# Fitting a nanobody to ribosomal protein S9

This site on bacterial 30S ribosomal protein S9 posed a problem of mixed chemistry. Its helices and loops placed nonpolar side chains among acidic and basic ones, so a binder had to cover greasy surface while accommodating charges that are costly to remove from water.

Target sequence: MAIQQNYGTGRRKTSAARVFLRKGSGAIEVNGKTLEQFFGRETSRMIVRQPLELTQSADKFDIKVTVAGGGITGQAGAIRLGIARALIEYDETLKQPLRKAGFVTRDAREVERLNLVS

Starting nanobody: QVQLQESGGGLVQPGGSLRLSCIASGRTSDANTMGWFRQVPGKERTFVSGILLKVDFAYYVNSVKGRFTISRDRAKNTVYLQMNSLKPEDTAVYYCAAEEAPDFTTYWGQGTQVTVSS

Predicted starting complex, target first:
């Protein structure tokens, strides 16, 4: 039985994130730590959660993230973009609201540069 | 470059209501989101409520859902927090915050005290 997950990448400044969504209860793991353990600042945690709140998905997925490079704000931004892209892969109808909110860019080359998983 | 001024705090009895206002000035067209955080002495600021300005989407920490309502008046560059059914646990300094894209710079107001006491 294949594992069902959705994937998205994001980059902000020098930060790069790979985001994996699976059906779940809302747990977020970043580099092996909980969101609260990884980001000490509440503002960074809020940034990461924004796409999930907008799409009413905060309790629908378990999310694993690997992130590297840059500082804390760049990492939070990269993760937010990766989450938004993974949500669009899950459900393309989310693309318009996520784009209107400013969470997703149109730069396909940015996505390809950050797709290092395979 | 974004300047924020809170008002509307005060002393109120448990079960009471207050409405906080946050007027934004300066370069407000760059803001992605605005919101409210609160701080009890000796603790970090914690998230209360936010609004995604491009789509007027409100979201809340679980402990205030159903009691607090964030809204905004685009013409006045003002964000409101209507706080109903106040509890002693809501006592804190409330800060307005704005997140400016693209750098995720967070701007803070000076804070307004909310005191809920029996």
């Amino acid at each position: 039985m294949a594992i069902q997950q959705n994937y998205g990448t994001g980059r902000r400044k020098t930060s790069a994130a790979r985001v994996f969504l699976r059906k779940g209860s809302g747990a977020i793991e970043v580099n092996g730590k909980t969101l609260e353990q990884f980001f000490g600042r509440e503002t960074s945690r809020m940034i990461v959660r924004q796409p999930l709140e907008l799409t009413q998905s905060a309790d629908k997925f378990d999310i694993k993230v690997t992130v590297a490079g840059g500082g804390i704000t760049g990492q939070a931004g990269a993760i937010r973009l990766g989450i938004a892209r993974a949500l669009i892969e899950y459900d393309e109808t989310l693309k318009q609201p996520l784009r209107k909110a400013g969470f997703v860019t149109r730069d396909a080359r940015e996505v390809e540069r950050l797709n290092l998983v395979s | 470059q974004v300047q924020l001024q809170e008002s509307g705090g005060g002393l109120v009895q448990p079960g009471g209501s207050l409405r906080l206002s946050c007027i934004a000035s300066g370069r407000t067209s760059d803001a992605n989101t605005m919101g409210w955080f609160r701080q009890v002495p000796g603790k970090e600021r914690t998230f209360v409520s936010g609004i995604l300005l491009k789509v007027d989407f409100a979201y809340y920490v679980n402990s205030v859902k159903g009691r607090f309502t964030i809204s905004r008046d685009r013409a006045k560059n003002t964000v409101y927090l209507q706080m109903n059914s106040l509890k002693p646990e809501d006592t804190a300094v409330y800060y307005c915050a704005a997140e400016e894209a693209p750098d995720f710079t967070t701007y803070w107001g000076q804070g307004t005290q909310v005191t809920v006491s029996s």

All structures and binding effects here were predicted by computation, and none was measured. Numbering runs sequentially along each chain, not by an antibody scheme. Each mutant was built from and compared with the current lead, initially the starting nanobody.

## F104→Y

F104→Y in CDR3 was predicted to be tolerated, with no clear gain, and was not kept. Phenylalanine had rested against target R12, I47, T73, G77 and R80. Tyrosine added a hydrogen bond to R80 but let go of I47 and T73, so the polar gain may have offset lost packing.

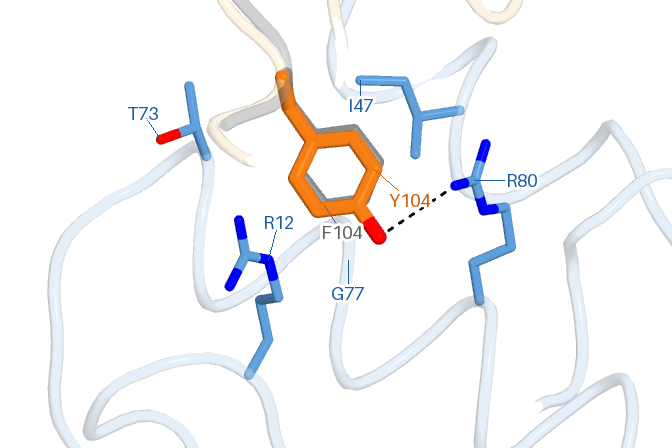
F104→Y near target R12, I47, T73 and R80, with the old side chain gray, the new one orange and target residues blue. In every panel, a dashed line is a polar contact in that particular model; the text follows the consensus of the predictions, so the two can differ.

## L52→E

With L52→E in CDR2, predicted affinity was far lower. Leucine had nestled against target Q50, L54 and F103, whereas the mutant had no reliable binding pose. A carboxylate probably could not repay the cost of shedding water on this largely nonpolar patch.

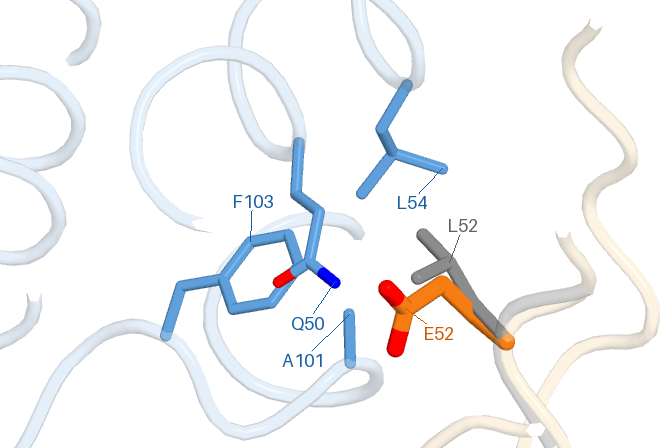
L52→E, overlaid on the earlier design's pose, beside target Q50, L54, A101 and F103.

## Y59→P

Y59→P in CDR2 was predicted to be severely damaging. Tyrosine had lain against target M46 and E53, and the mutant could not be placed with confidence. Proline removes the aromatic ring and also constrains the backbone, and either change could have been responsible.

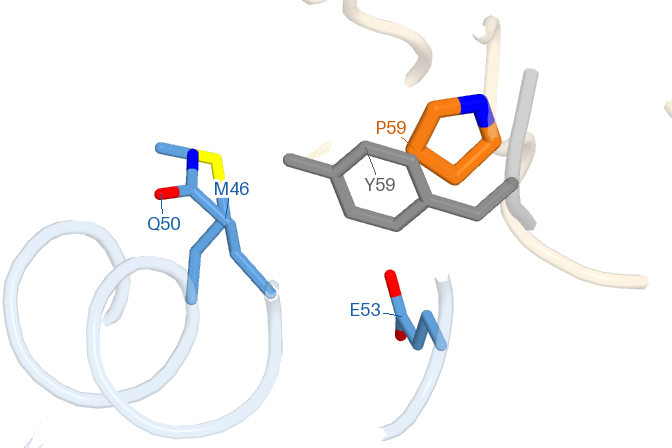
Y59→P with target M46, Q50 and E53.

## Y59→D

The modelled interaction became much weaker with Y59→D. No dependable pose replaced the one in which tyrosine met target M46 and E53. Aspartate offers little packing surface, and its charge may have been repelled by E53.

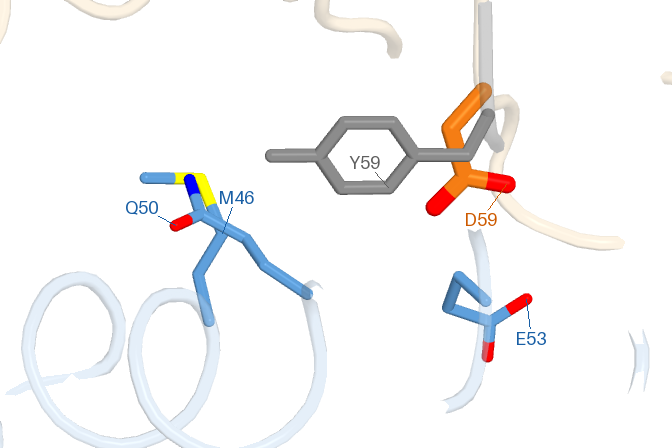
Y59→D beside target M46, Q50 and E53.

## T33→S

T33→S in CDR1 was predicted to be advantageous, and this mutant became the current lead. Threonine had only grazed target M46 and Q50, while serine formed a hydrogen bond to Q50. Both carry a hydroxyl, so removing the methyl group plausibly freed it to turn toward the glutamine amide.

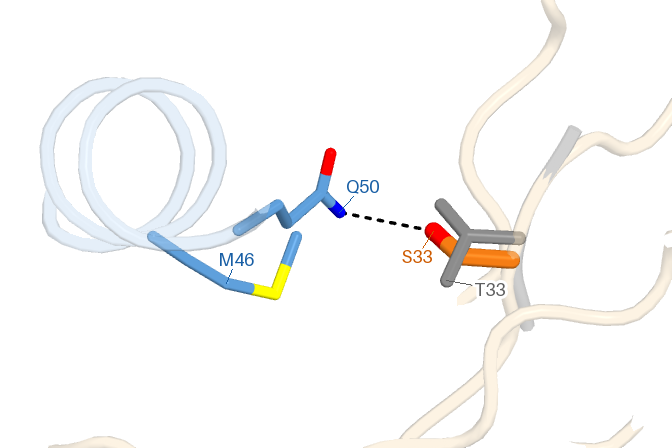
T33→S next to target M46 and Q50.

## E99→I

Predicted affinity was far higher after E99→I in CDR3, which was carried forward. Glutamate had contacted target I47 and formed a salt bridge with R80. Isoleucine instead settled against target T43 and M46, while binder F104 lost its contact with target R12. Covering this helical surface with hydrocarbon was apparently worth more than an ion pair, which must pay for desolvating its charges.

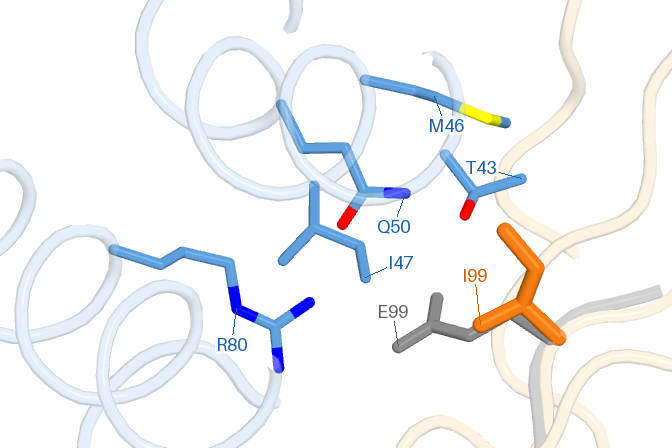
E99→I among target T43, M46, I47, Q50 and R80.

## Y59→R

Y59→R made the modelled interaction much weaker. Tyrosine in the current lead had hydrogen-bonded to target Q50 and leaned on E53. Arginine stayed against E53 and added a salt bridge to it, but lost the Q50 bond. Together with proline and aspartate, this suggested that the position preferred tyrosine's rigid, neutral ring even to a complementary charge.

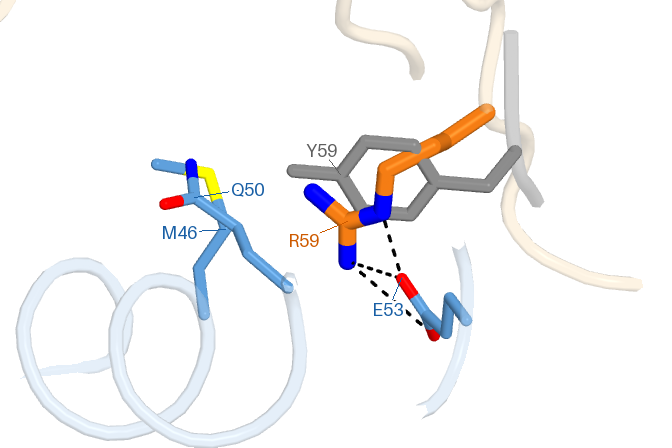
Y59→R with target M46, Q50 and E53.

## I99→N

I99→N was predicted to be highly damaging. Isoleucine's packing against target T43 and M46 gave way to a faint touch on I47. Asparagine is similar in size but polar, so isoleucine's benefit probably came from its nonpolar surface and not merely from the removal of glutamate's charge.

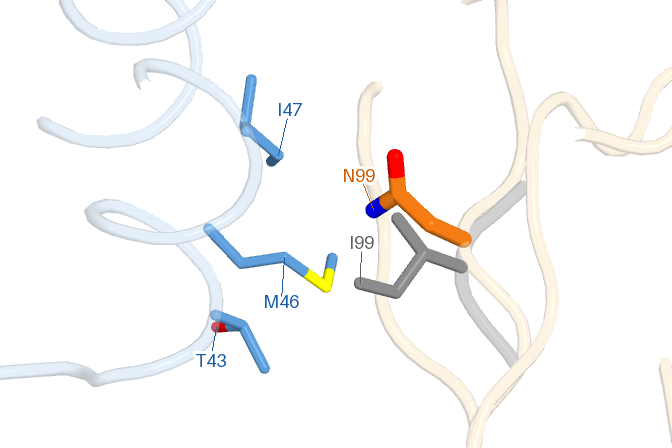
I99→N facing target T43, M46 and I47.

## M34→V and K54→R

Combining M34→V in CDR1 with K54→R in CDR2 gave higher predicted affinity, and both entered the current lead. Before and after, position 34 only brushed target M46, and position 54 skimmed target K100, A101 and G102.

Elsewhere, target E42 gained a salt bridge with binder R45 and contact with binder W108, but lost its packing and backbone hydrogen bond with binder F47. Binder Y59 also lost its bond to target Q50. The local contacts did not explain the gain, and neither mutation could be credited alone.

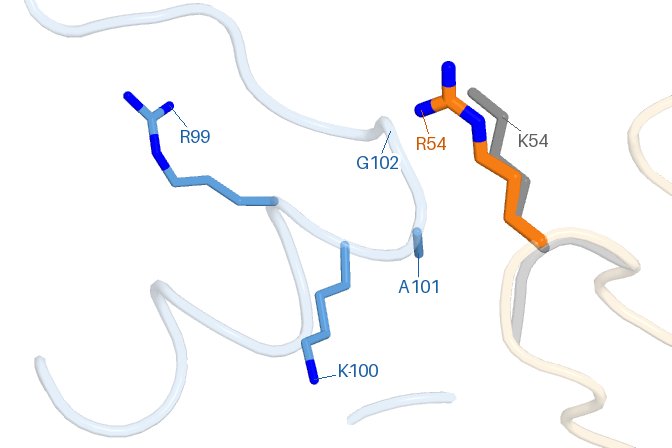
K54→R near target R99, K100, A101 and G102.

## I99→W

After I99→W, predicted affinity was much lower. Isoleucine had by now spanned target T43, M46 and I47, but tryptophan reached only T43, and the pose shifted. Binder F47 regained target E42 as binder R45 and W108 left it, and binder Y59 took over from F37 against target M46. The indole was probably too bulky to fit where isoleucine had.

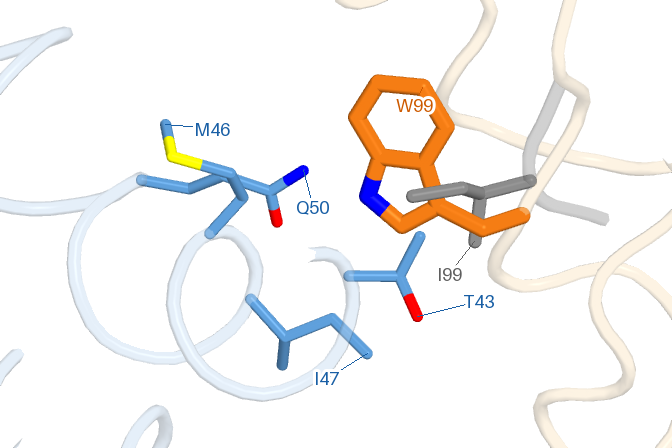
I99→W among target T43, M46, I47 and Q50.

## A58→G and F104→L

The pair A58→G and F104→L was predicted to be tolerated, leaving the current lead unchanged. Position 58 in CDR2 made no lasting target contact in either form. Leucine at 104 retained target I47 and T73 but gave up G77 and R80. Binder N32 and R54 picked up target A101, and binder T106 replaced I99 against target T43, which may have compensated.

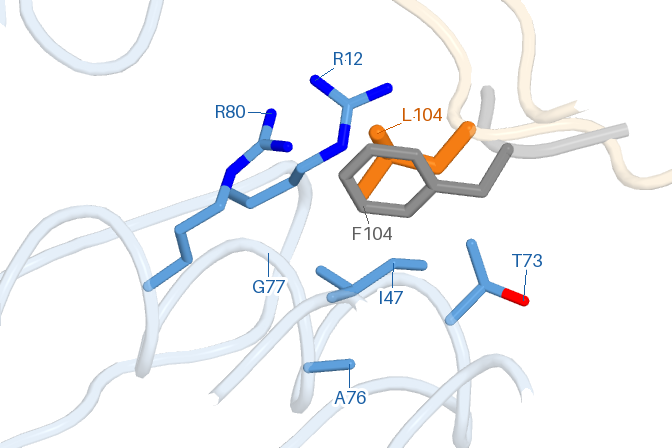
F104→L with target R12, I47, T73, G77 and R80.

## G35→K and L52→V

Together, G35→K in CDR1 and L52→V greatly weakened the modelled interaction. Glycine had sat at the edge of target M46 and leucine against target Q50, L54 and F103, but the mutant found no trustworthy pose. Lysine may have crowded the interface, or valine may have fallen short of its patch; the effects could not be separated.

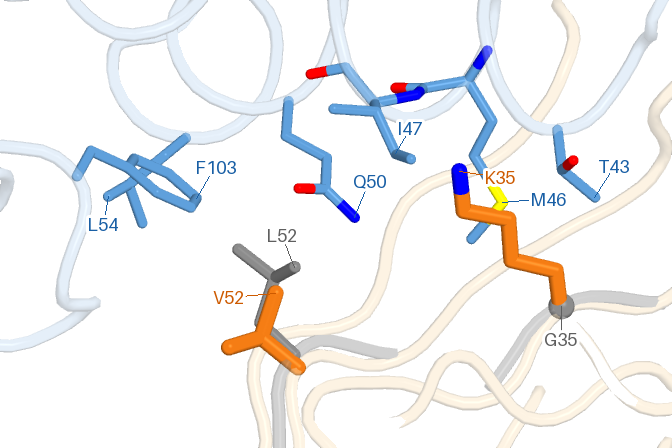
G35→K and L52→V, overlaid on the earlier design's pose, near target M46, Q50, L54 and F103.

## F104→W

F104→W lowered predicted affinity. Tryptophan kept phenylalanine's contacts with target I47, T73 and G77, added R12 and A76, and lost R80. Leucine had also lost R80 without evident cost, so an awkward fit of the larger ring seemed the likelier cause.

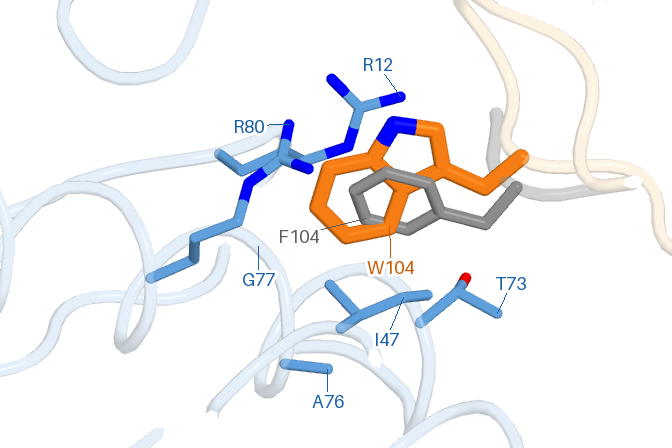
F104→W among target R12, I47, T73, A76, G77 and R80.

## G50→M and F104→L

G50→M in CDR2 combined with F104→L was predicted to be damaging. Methionine pressed against target M46, which glycine had scarcely reached, while leucine held only target I47 and T73. Binder F37 lost target M46, and binder I99 lost target T43. Target E42 also lost its salt bridge to binder R45 and lay near the like charge of binder E44. Added bulk at position 50 may have disturbed these neighbours.

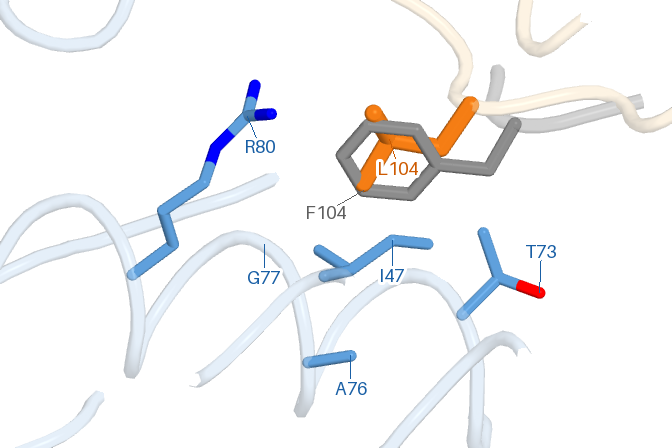
F104→L beside target I47, T73, A76, G77 and R80.

## S33→E and V55→E

Predicted affinity was far lower with S33→E and V55→E. Serine had bonded to target Q50, and valine in CDR2 had rested on target K100 and A101. The mutant's placement was too uncertain to assign contacts. Either glutamate could have been too long or too costly to bury, despite the target lysine near position 55.

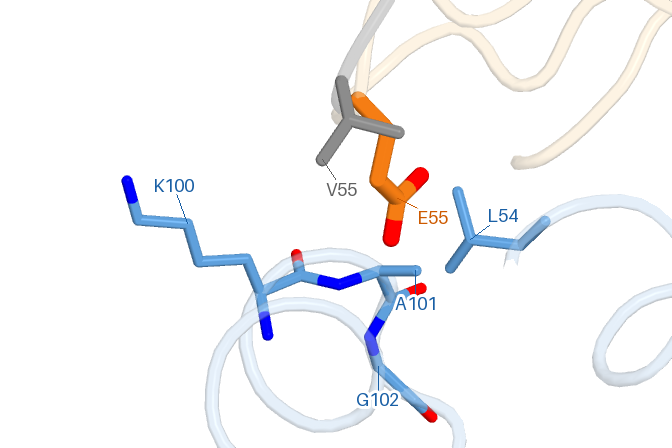
V55→E, overlaid on the earlier design's pose, near target L54, K100, A101 and G102.

## Y59→R in the V34 and R54 background

On this background, Y59→R was again predicted to be severely damaging. Arginine added a salt bridge to the existing contact with target E53, but approached the positive charge of target R49. Among other rearrangements, binder F37, R45 and L52 lost target M46, E42 and L54, respectively. Tyrosine had no bond to target Q50 in this lead, so losing that bond could not explain both arginine results.

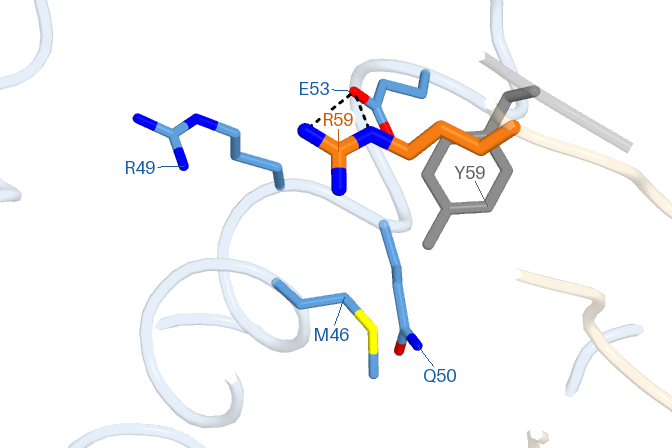
Y59→R with target M46, R49, Q50 and E53.

## F104→L

F104→L alone left the modelled interaction about the same and was not adopted. Leucine again kept target I47 and T73 while releasing G77 and R80. Binder R54 gained target A101, and binder T106 replaced I99 at target T43. By comparison, A58→G appeared neutral in its pair, and G50→M was the likely liability in the other.

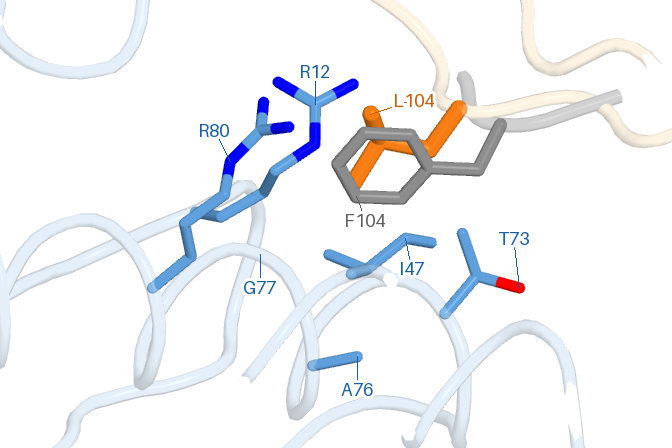
F104→L near target R12, I47, T73, G77 and R80.

## The resulting design and the target's preferences

The best design carried T33→S, M34→V, K54→R and E99→I. Its interface was modelled with confidence, and its predicted affinity was far higher than that of the start.

Final sequence: QVQLQESGGGLVQPGGSLRLSCIASGRTSDANSVGWFRQVPGKERTFVSGILLRVDFAYYVNSVKGRFTISRDRAKNTVYLQMNSLKPEDTAVYYCAAIEAPDFTTYWGQGTQVTVSS

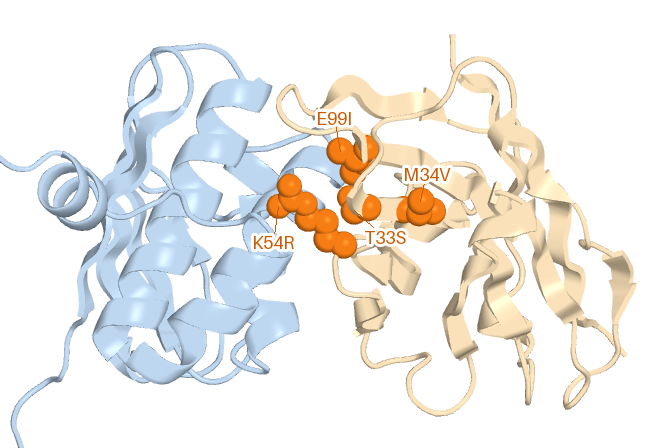
The final complex, with the target pale blue, the binder pale orange and side chains that differ from the start as orange spheres.

The predictions favored a medium-sized aliphatic residue at binder position 99 against target T43, M46 and I47, and a small hydroxyl at 33 for target Q50. They also favored leucine at 52 against target L54 and F103, and tyrosine at 59 beside target E53. Position 104 accepted phenylalanine, tyrosine or leucine, while V34 and R54 were supported only as a pair.

Binder F37, F47, V55, F57 and W108 supplied further packing. Salt bridges joined binder E44 to target R45, binder R45 to target E42, and binder D103 to target R12 and K13, although none of these supporting positions was tested alone.

The predictions argued against charge at 52 or 59, proline at 59, polar side chains at 99, tryptophan at 99 or 104, and probably bulk at 50. They also disfavored lysine at 35 with valine at 52, and paired glutamates at 33 and 55. Overall, they favored a close, uncharged fit on the target's helices over an extra salt bridge or a larger side chain.